# A nanobody against a NifU N-terminal domain protein

A tyrosine stands on one helix of this binding site, with a cysteine beside it and leucines nearby. It belongs to the target, a NIF system FeS cluster assembly NifU N-terminal domain-containing protein from the Patescibacteria group. The binder is a nanobody of 120 residues.

Target sequence: MRGFYGEVILDHYRFPRNRGKIARADFHAEEENDFCGDMVEVSGIVKKGKIKEIKFRGKGCVISQAAASLLTCYAAKKSAAQIKKMGAEDMQKLLGINLSLTRLKCAELSLVTLKKALALKK

Starting binder: QVQLQESGGGLVQPGGSLRLSCTASESLSNFYYMGWYRQISGKERELVARIYLVFDLTDYSDSVKGRFTITRDNTKNTVYLQMNSLKRGDTAVYYCNAILSKGDQSESIWGQGTQVTVSS

Co-folded model of the target and the binder:
């Protein structure tokens, strides 16, 4: 595994930021990648239209879990509109690698989950 | 060939400050990440601070949070590490690092290192 992925990806996989779950969250969702069984759950608090706190839990491949960690770092202090503008290219840029179409689903899982959570926010 | 040139290391008393600079041989827009690692004598190289150049996202080790600040100047192709409230435990060789994407891998480019010594 060392040398296959860069230091950033391995760092976020081994030592995820913002791992956990927020009780009484303003937004919450989870998704599973039916193709490979990767799972990401996202929960958070919104204040004045911006994400004040965000956490994730999950399981799966190095790419999906590192992406979730990186995304939650980025998403702090962002608005739902800023998150809604993100796509697969932004996830590749966070990870610092270019991915095949198949591997892109792993990278996007956390983003899809966060977008779902923000769209369901009450 | 991309090269990183470091400067700003030196000898400083506890409580003092230093500013490290790392200048890339090309535009910062060609990198996804730049940052600083350090190697304390007898230990493995560890992350100090990283800036995600696409998103202005920063990442710090817990040992330097609140004391160190990473910034960038795109017009000079330079990333800075402002080190305040320095402690003896900050003594190390500090390395600049930049990361390029190569397919499913990231490729690291390293500077030569600059010594920071905190001593009274």
């Amino acid at each position: 595994m060392r040398g296959f992925y860069g230091e950033v990806i391995l760092d976020h996989y081994r030592f995820p930021r913002n791992r956990g779950k927020i009780a009484r969250a303003d937004f919450h969702a989870e998704e599973e990648n039916d193709f490979c069984g990767d799972m990401v759950e996202v929960s958070g608090i919104v204040k004045k239209g911006k994400i004040k706190e965000i956490k994730f839990r999950g399981k799966g491949c190095v790419i999906s879990q590192a992406a979730a960690s990186l995304l939650t770092c980025y998403a702090a202090k962002k608005s739902a509109a800023q998150i809604k503008k993100m796509g697969a290219e932004d996830m590749q840029k966070l990870l610092g690698i270019n991915l095949s179409l198949t591997r892109l689903k792993c990278a996007e899982l956390s983003l899809v989950t966060l977008k779902k959570a923000l769209a369901l926010k009450k | 060939q991309v090269q990183l040139q470091e400067s700003g290391g030196g000898l400083v008393q506890p409580g003092g400050s230093l500013r490290l600079s790392c200048t890339a041989s090309e535009s910062l827009s060609n990198f996804y990440y730049m940052g600083w690692y350090r190697q304390i004598s007898g230990k493995e190289r560890e992350l100090v601070a990283r800036i995600y150049l696409v998103f202005d996202l920063t990442d710090y080790s817990d040992s330097v949070k609140g004391r160190f600040t990473i910034t960038r100047d795109n017009t000079k192709n330079t990333v800075y590490l402002q080190m305040n409230s320095l402690k003896r435990g900050d003594t190390a060789v500090y390395y600049c690092n930049a990361i390029l994407s190569k397919g499913d891998q990231s490729e690291s480019i390293w500077g030569q290192g600059t010594q920071v010594t905190v001593s009274s």

All structures and effects on binding here are computed, reflecting how a model judges the interface, and none is measured. Numbering runs sequentially along each chain rather than by an antibody scheme. Replacements are always in the binder, and each mutant is built on and compared with the running best.

## CDR2 and the target's helices

Is binding enhanced by L57F? The binder's Leu57, in CDR2, rests against the target's Cys73 and Tyr74.

Prediction: Yes, enhanced, and L57F carries forward. Phe57 keeps both contacts and also reaches the target's Leu94. The larger ring probably fills this hydrophobic patch better, although a few contacts elsewhere disappear.

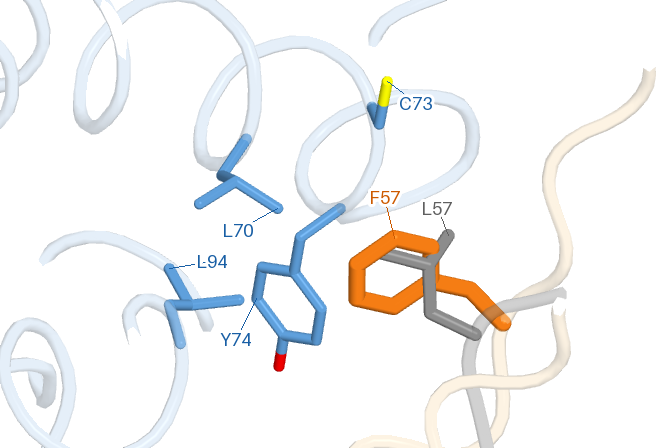
L57F near Leu70, Cys73, Tyr74 and Leu94, with the old side chain gray, the new one orange and target residues blue. Each close-up shows one of several predicted models, with close polar atoms joined by dashes; the text follows the consensus of the predictions, so the two can differ.

What happens to binding when the binder carries Y32W/F55I? Tyr32, in CDR1, touches the target's Gly96, while Phe55, in CDR2, lies against its Tyr74, Asp90, Lys93 and Leu94.

Prediction: Binding probably deteriorates sharply, and the pair is dropped. Trp32 adds the target's Lys93, but Ile55 loses Asp90 and Lys93. The binder shifts, and its Tyr33 gives up two hydrogen bonds to the target's backbone. Either replacement could be responsible.

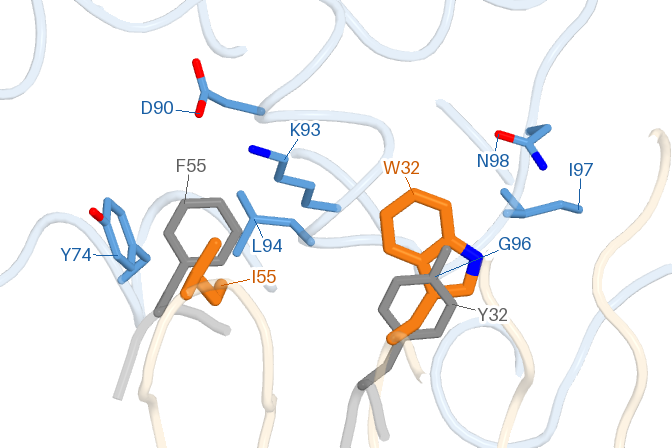
Y32W/F55I with the target's Tyr74, Asp90, Lys93, Leu94 and Gly96 to Asn98.

How does binding shift, if at all, with D59K? Asp59, in CDR2, forms a salt bridge with the target's Arg17 but also sits near its like-charged Asp11.

Prediction: It shifts far downward, so Asp59 stays. The model cannot place this mutant reliably, leaving no contacts to read. A plausible reason is that lysine turns an attraction to Arg17 into a repulsion.

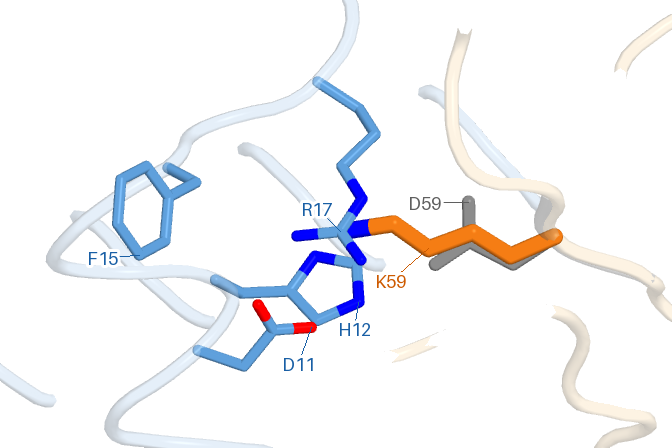
D59K laid onto the earlier design's pose, near the target's Asp11, His12, Phe15 and Arg17.

Does F55V improve, impair or maintain binding? This time the binder's Phe55, which spans the target's Tyr74, Asp90, Lys93 and Leu94, changes alone.

Prediction: It likely impairs binding and is set aside. Val55 reaches only Tyr74 and Leu94, and the binder's Phe57 loses its contact with Leu94. Like isoleucine, valine seems too small to cover the surface that the ring does.

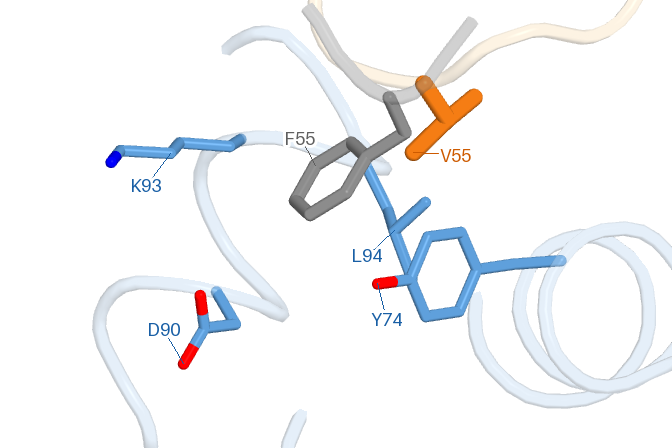
F55V among the target's Tyr74, Asp90, Lys93 and Leu94.

Does R50I make the binder stick better? Arg50, in CDR2, leans on the target's Val8 and forms a salt bridge with Asp11, close to the positive charge of Arg17.

Prediction: No, it makes binding worse, and Arg50 remains. Ile50 keeps the Val8 contact but cannot form the bridge. Despite some gains elsewhere, the binder's Tyr33 also loses hydrogen bonds to the backbone of the target's Leu94, Leu95 and Gly96. The cost may come from that wider disturbance more than from the missing charge.

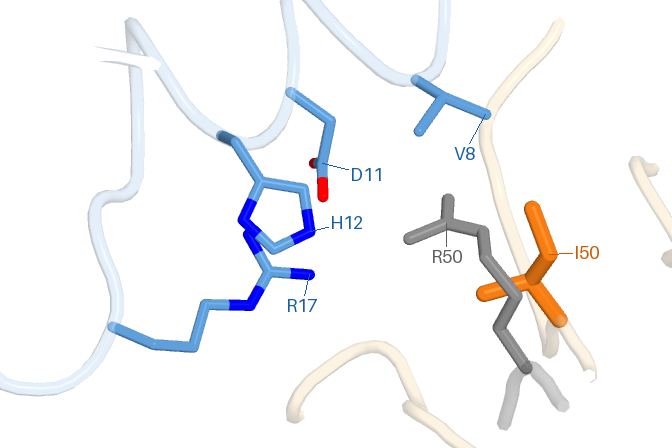
R50I beside the target's Val8, Asp11, His12 and Arg17.

## The target's backbone from Lys93 to Asn98

Is Y52N/S106N worth making? Tyr52, in CDR2, hydrogen-bonds to the target's His12 and touches Leu70. Ser106, in CDR3, only grazes the target's Gly96 and Ile97.

Prediction: Probably, yes. A gain in binding is expected, and both replacements join the running best. Asn52 trades the old contacts for a hydrogen bond to the target's Lys93 backbone, while Asn106 meets Ile97 and bonds to the Asn98 backbone. The binder's Tyr32 also gains Ile97 and Asn98, though its Tyr33 loses two backbone bonds. Short amides may suit this stretch of accessible backbone, but their separate contributions are unknown.

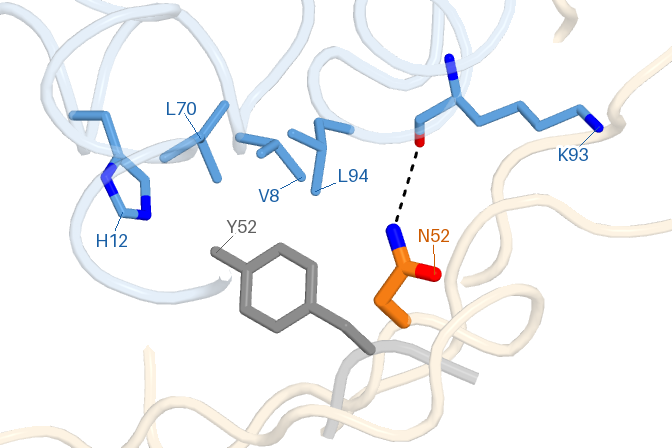
Y52N with the target's Val8, His12, Leu70, Lys93 and Leu94.

Does the I99R mutant bind more strongly? Ile99, in CDR3, has only glancing contact with the target's Val8 and Gly96.

Prediction: Yes, binding is enhanced, and Arg99 is kept. It settles against the target's Gly96 and hydrogen-bonds to the backbone of Gly3, Phe4 and Gly96. Arginine's length and multiple donor groups probably let it link two segments of the target, which isoleucine cannot do.

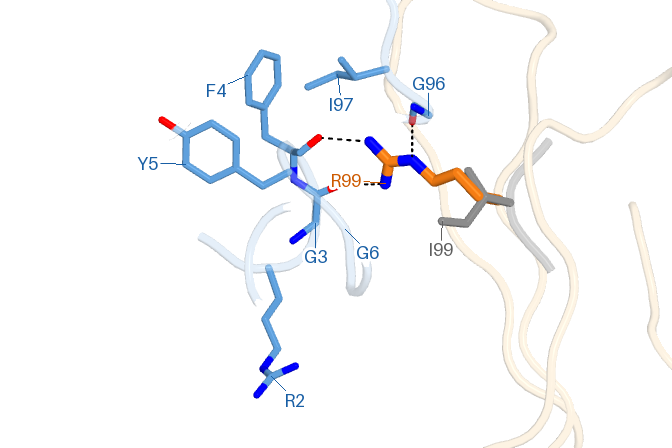
I99R with the target's Arg2 to Gly6, Gly96 and Ile97.

What becomes of binding with Y32F? The binder's Tyr32 now lies along the target's Lys93, Gly96, Ile97 and Asn98, with a hydrogen bond to Asn98.

Prediction: Binding probably stays level, so Tyr32 is retained. Phe32 touches the same residues without the hydrogen bond, suggesting that the ring matters more than its hydroxyl.

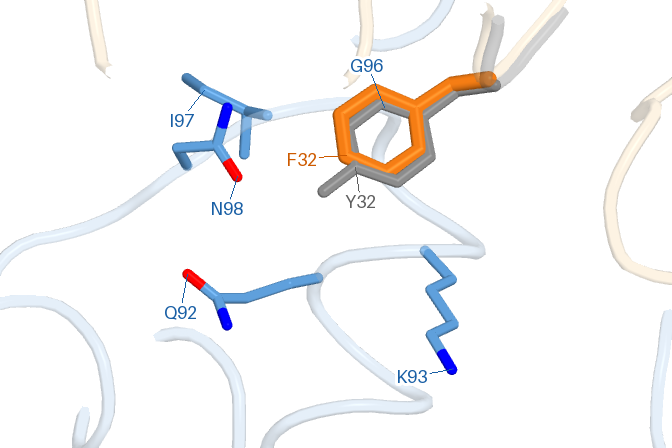
Y32F alongside the target's Gln92, Lys93, Gly96, Ile97 and Asn98.

Which way, if any, does Y33D move binding? Tyr33, in CDR1, nestles against the target's Val8, Leu94 and Gly96 and hydrogen-bonds to the Leu94 backbone.

Prediction: It moves steeply downward, and the mutant is discarded. Asp33 hardly reaches Val8, the binder changes position, and its Arg50 loses the bridge to the target's Asp11. A negative charge is probably unwelcome among these nonpolar side chains and backbone carbonyls.

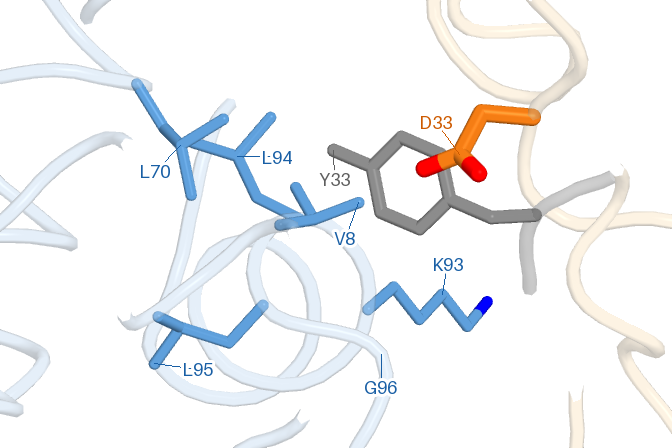
Y33D near the target's Val8, Leu70 and Lys93 to Gly96.

## The edges of the site

Is V54K/D59E/S108E likely to help, harm or preserve binding? In CDR2, Val54 touches the target's Lys93, and Asp59 pairs with Arg17 near Asp11. In CDR3, Ser108 just brushes the target's Gly6.

Prediction: It likely helps, and all three carry forward. Lys54 still lies against Lys93. Glu59 keeps the Arg17 bridge, adds a hydrogen bond to the target's His12 and no longer crowds Asp11. Glu108 rests on the target's Gly6 and Glu7 and bonds to the Glu7 backbone. The longer reach of the glutamates may explain the gain, but no single replacement can be credited.

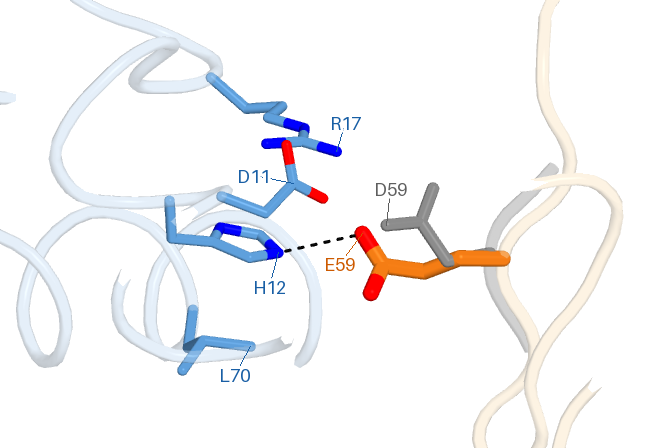
D59E with the target's Asp11, His12, Arg17 and Leu70.

Would G103N give the binder a firmer hold? Gly103, in CDR3, hydrogen-bonds through its backbone to the target's Asn98.

Prediction: No, binding stays roughly where it was, and Gly103 remains. Asn103 makes the same backbone bond, and its side chain appears to add nothing.

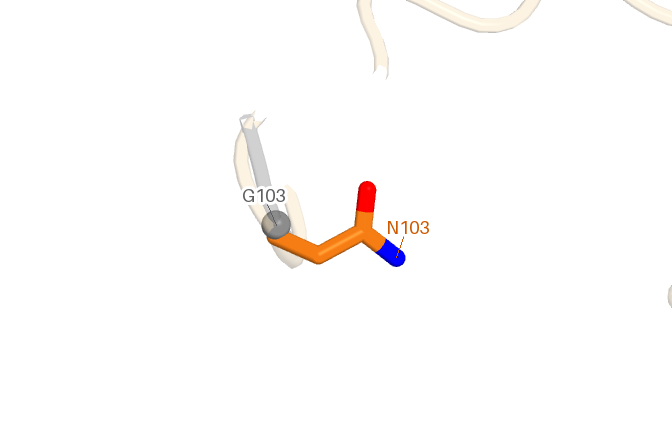
G103N, with no target residue close enough to be drawn.

Would E108L pay off? The binder's Glu108 sits against the target's Gly6 and Glu7, bonded to the backbone of the latter.

Prediction: Probably not. Binding is expected to fall, so Glu108 stays. Leu108 keeps only the Glu7 contact. The binder's Arg99 gains a salt bridge to Glu7 but loses its bonds to the target's Gly3 and Phe4. Glutamate may therefore serve both by bonding directly and by keeping Arg99 in place.

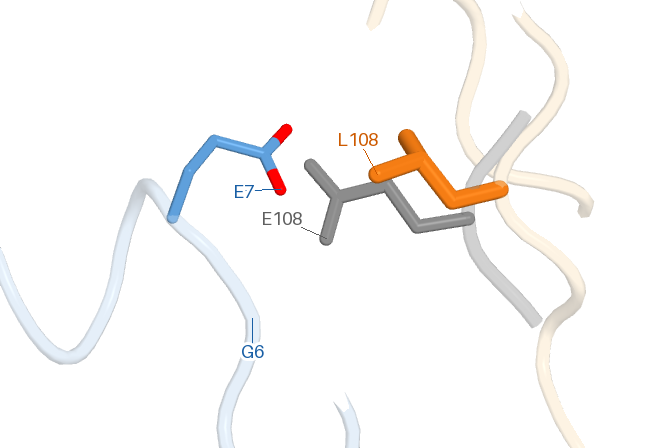
E108L next to the target's Gly6 and Glu7.

## The surface around the target's Val8, Cys73 and Gly96

Is binding strengthened by Y33N? The binder's Tyr33 still contacts the target's Val8, Leu94 and Gly96 and bonds to the Leu94 backbone.

Prediction: No, it is essentially unaltered, and Tyr33 is kept. Asn33 only skims Val8 and Gly96, so the ring's contacts seem dispensable in this design. Asparagine is close to aspartate in size, which points to charge as the trouble with Y33D, although the running best has changed in between.

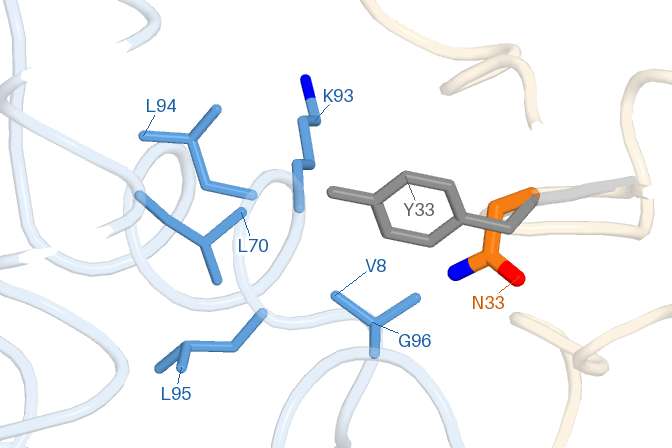
Y33N near the target's Val8, Leu70 and Lys93 to Gly96.

How does binding respond to R50P? The binder's Arg50 still touches the target's Val8 and pairs with Asp11, near Arg17.

Prediction: It probably holds level, and Arg50 stays. Pro50 scarcely meets Val8 and forms no salt bridge, while the binder's Leu47 moves against Asp11. The bridge thus appears optional here. The contacts do not fully explain why isoleucine fared worse, though the bonds added since may cushion the loss.

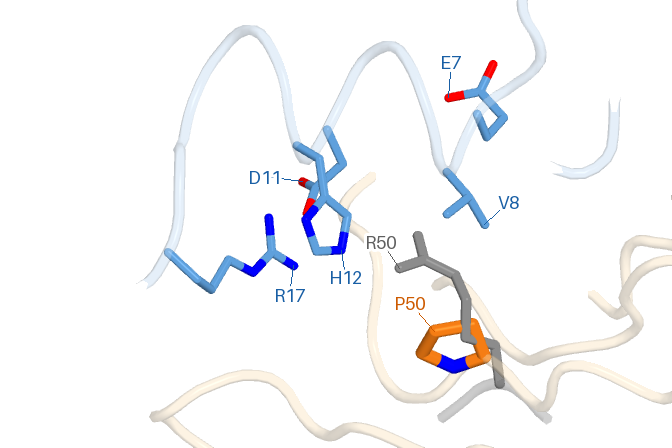
R50P beside the target's Glu7, Val8, Asp11, His12 and Arg17.

Does binding shift with Y32K/F57Y/G103A? The binder's Tyr32 covers the target's Lys93 and Gly96 to Asn98, Phe57 touches the target's Cys73, and Gly103 makes its backbone bond to Asn98.

Prediction: It shifts far downward, and none of the three is kept. No dependable arrangement of the complex emerges. Swapping a ring for a positive charge near the target's Lys93 could be costly, as could a hydroxyl near Cys73, but the effects cannot be separated.

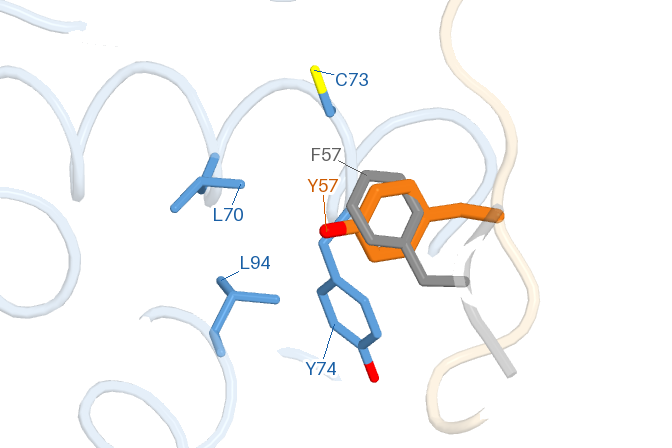
F57Y with the target's Leu70, Cys73, Tyr74 and Leu94.

## The overall best design

The best design carries Y52N/V54K/L57F/D59E/I99R/S106N/S108E. It is predicted to bind far better than the starting nanobody, and its interface is modelled with confidence.

Final binder: QVQLQESGGGLVQPGGSLRLSCTASESLSNFYYMGWYRQISGKERELVARINLKFDFTEYSDSVKGRFTITRDNTKNTVYLQMNSLKRGDTAVYYCNARLSKGDQNEEIWGQGTQVTVSS

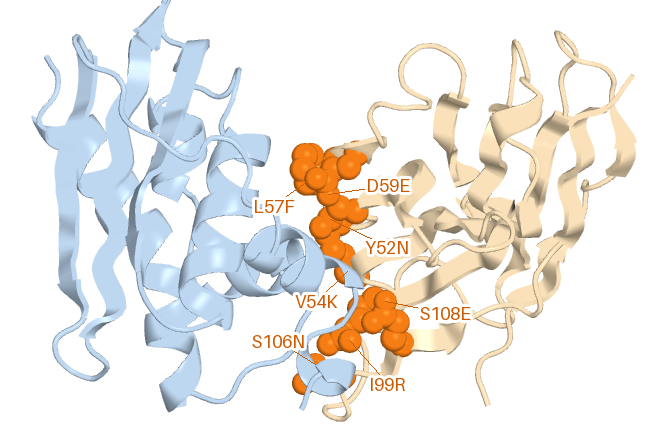
The whole final complex, with the target pale blue, the binder pale orange and side chains that differ from the start as orange spheres.

## What this target wants

The predictions favor phenylalanine at binder positions 55 and 57, covering the target's surface around Cys73, Tyr74 and Leu94. They also favor side chains that hydrogen-bond to the target's backbone, most clearly Arg99, reaching Gly3, Phe4 and Gly96, and Glu108, reaching Glu7. The binder's Asn52 and Asn106 fit this pattern, though they are supported only as a pair. Binder position 59 appears to need an acid facing the target's Arg17, and at position 32 tyrosine and phenylalanine serve about equally.

In the designs tested, asparagine is tolerated at binder positions 33 and 103, and proline at 50, without predicted gain. The predictions argue against smaller branched side chains at 55, lysine at 59, aspartate at 33, leucine at 108 and, at least in an early design, isoleucine at 50.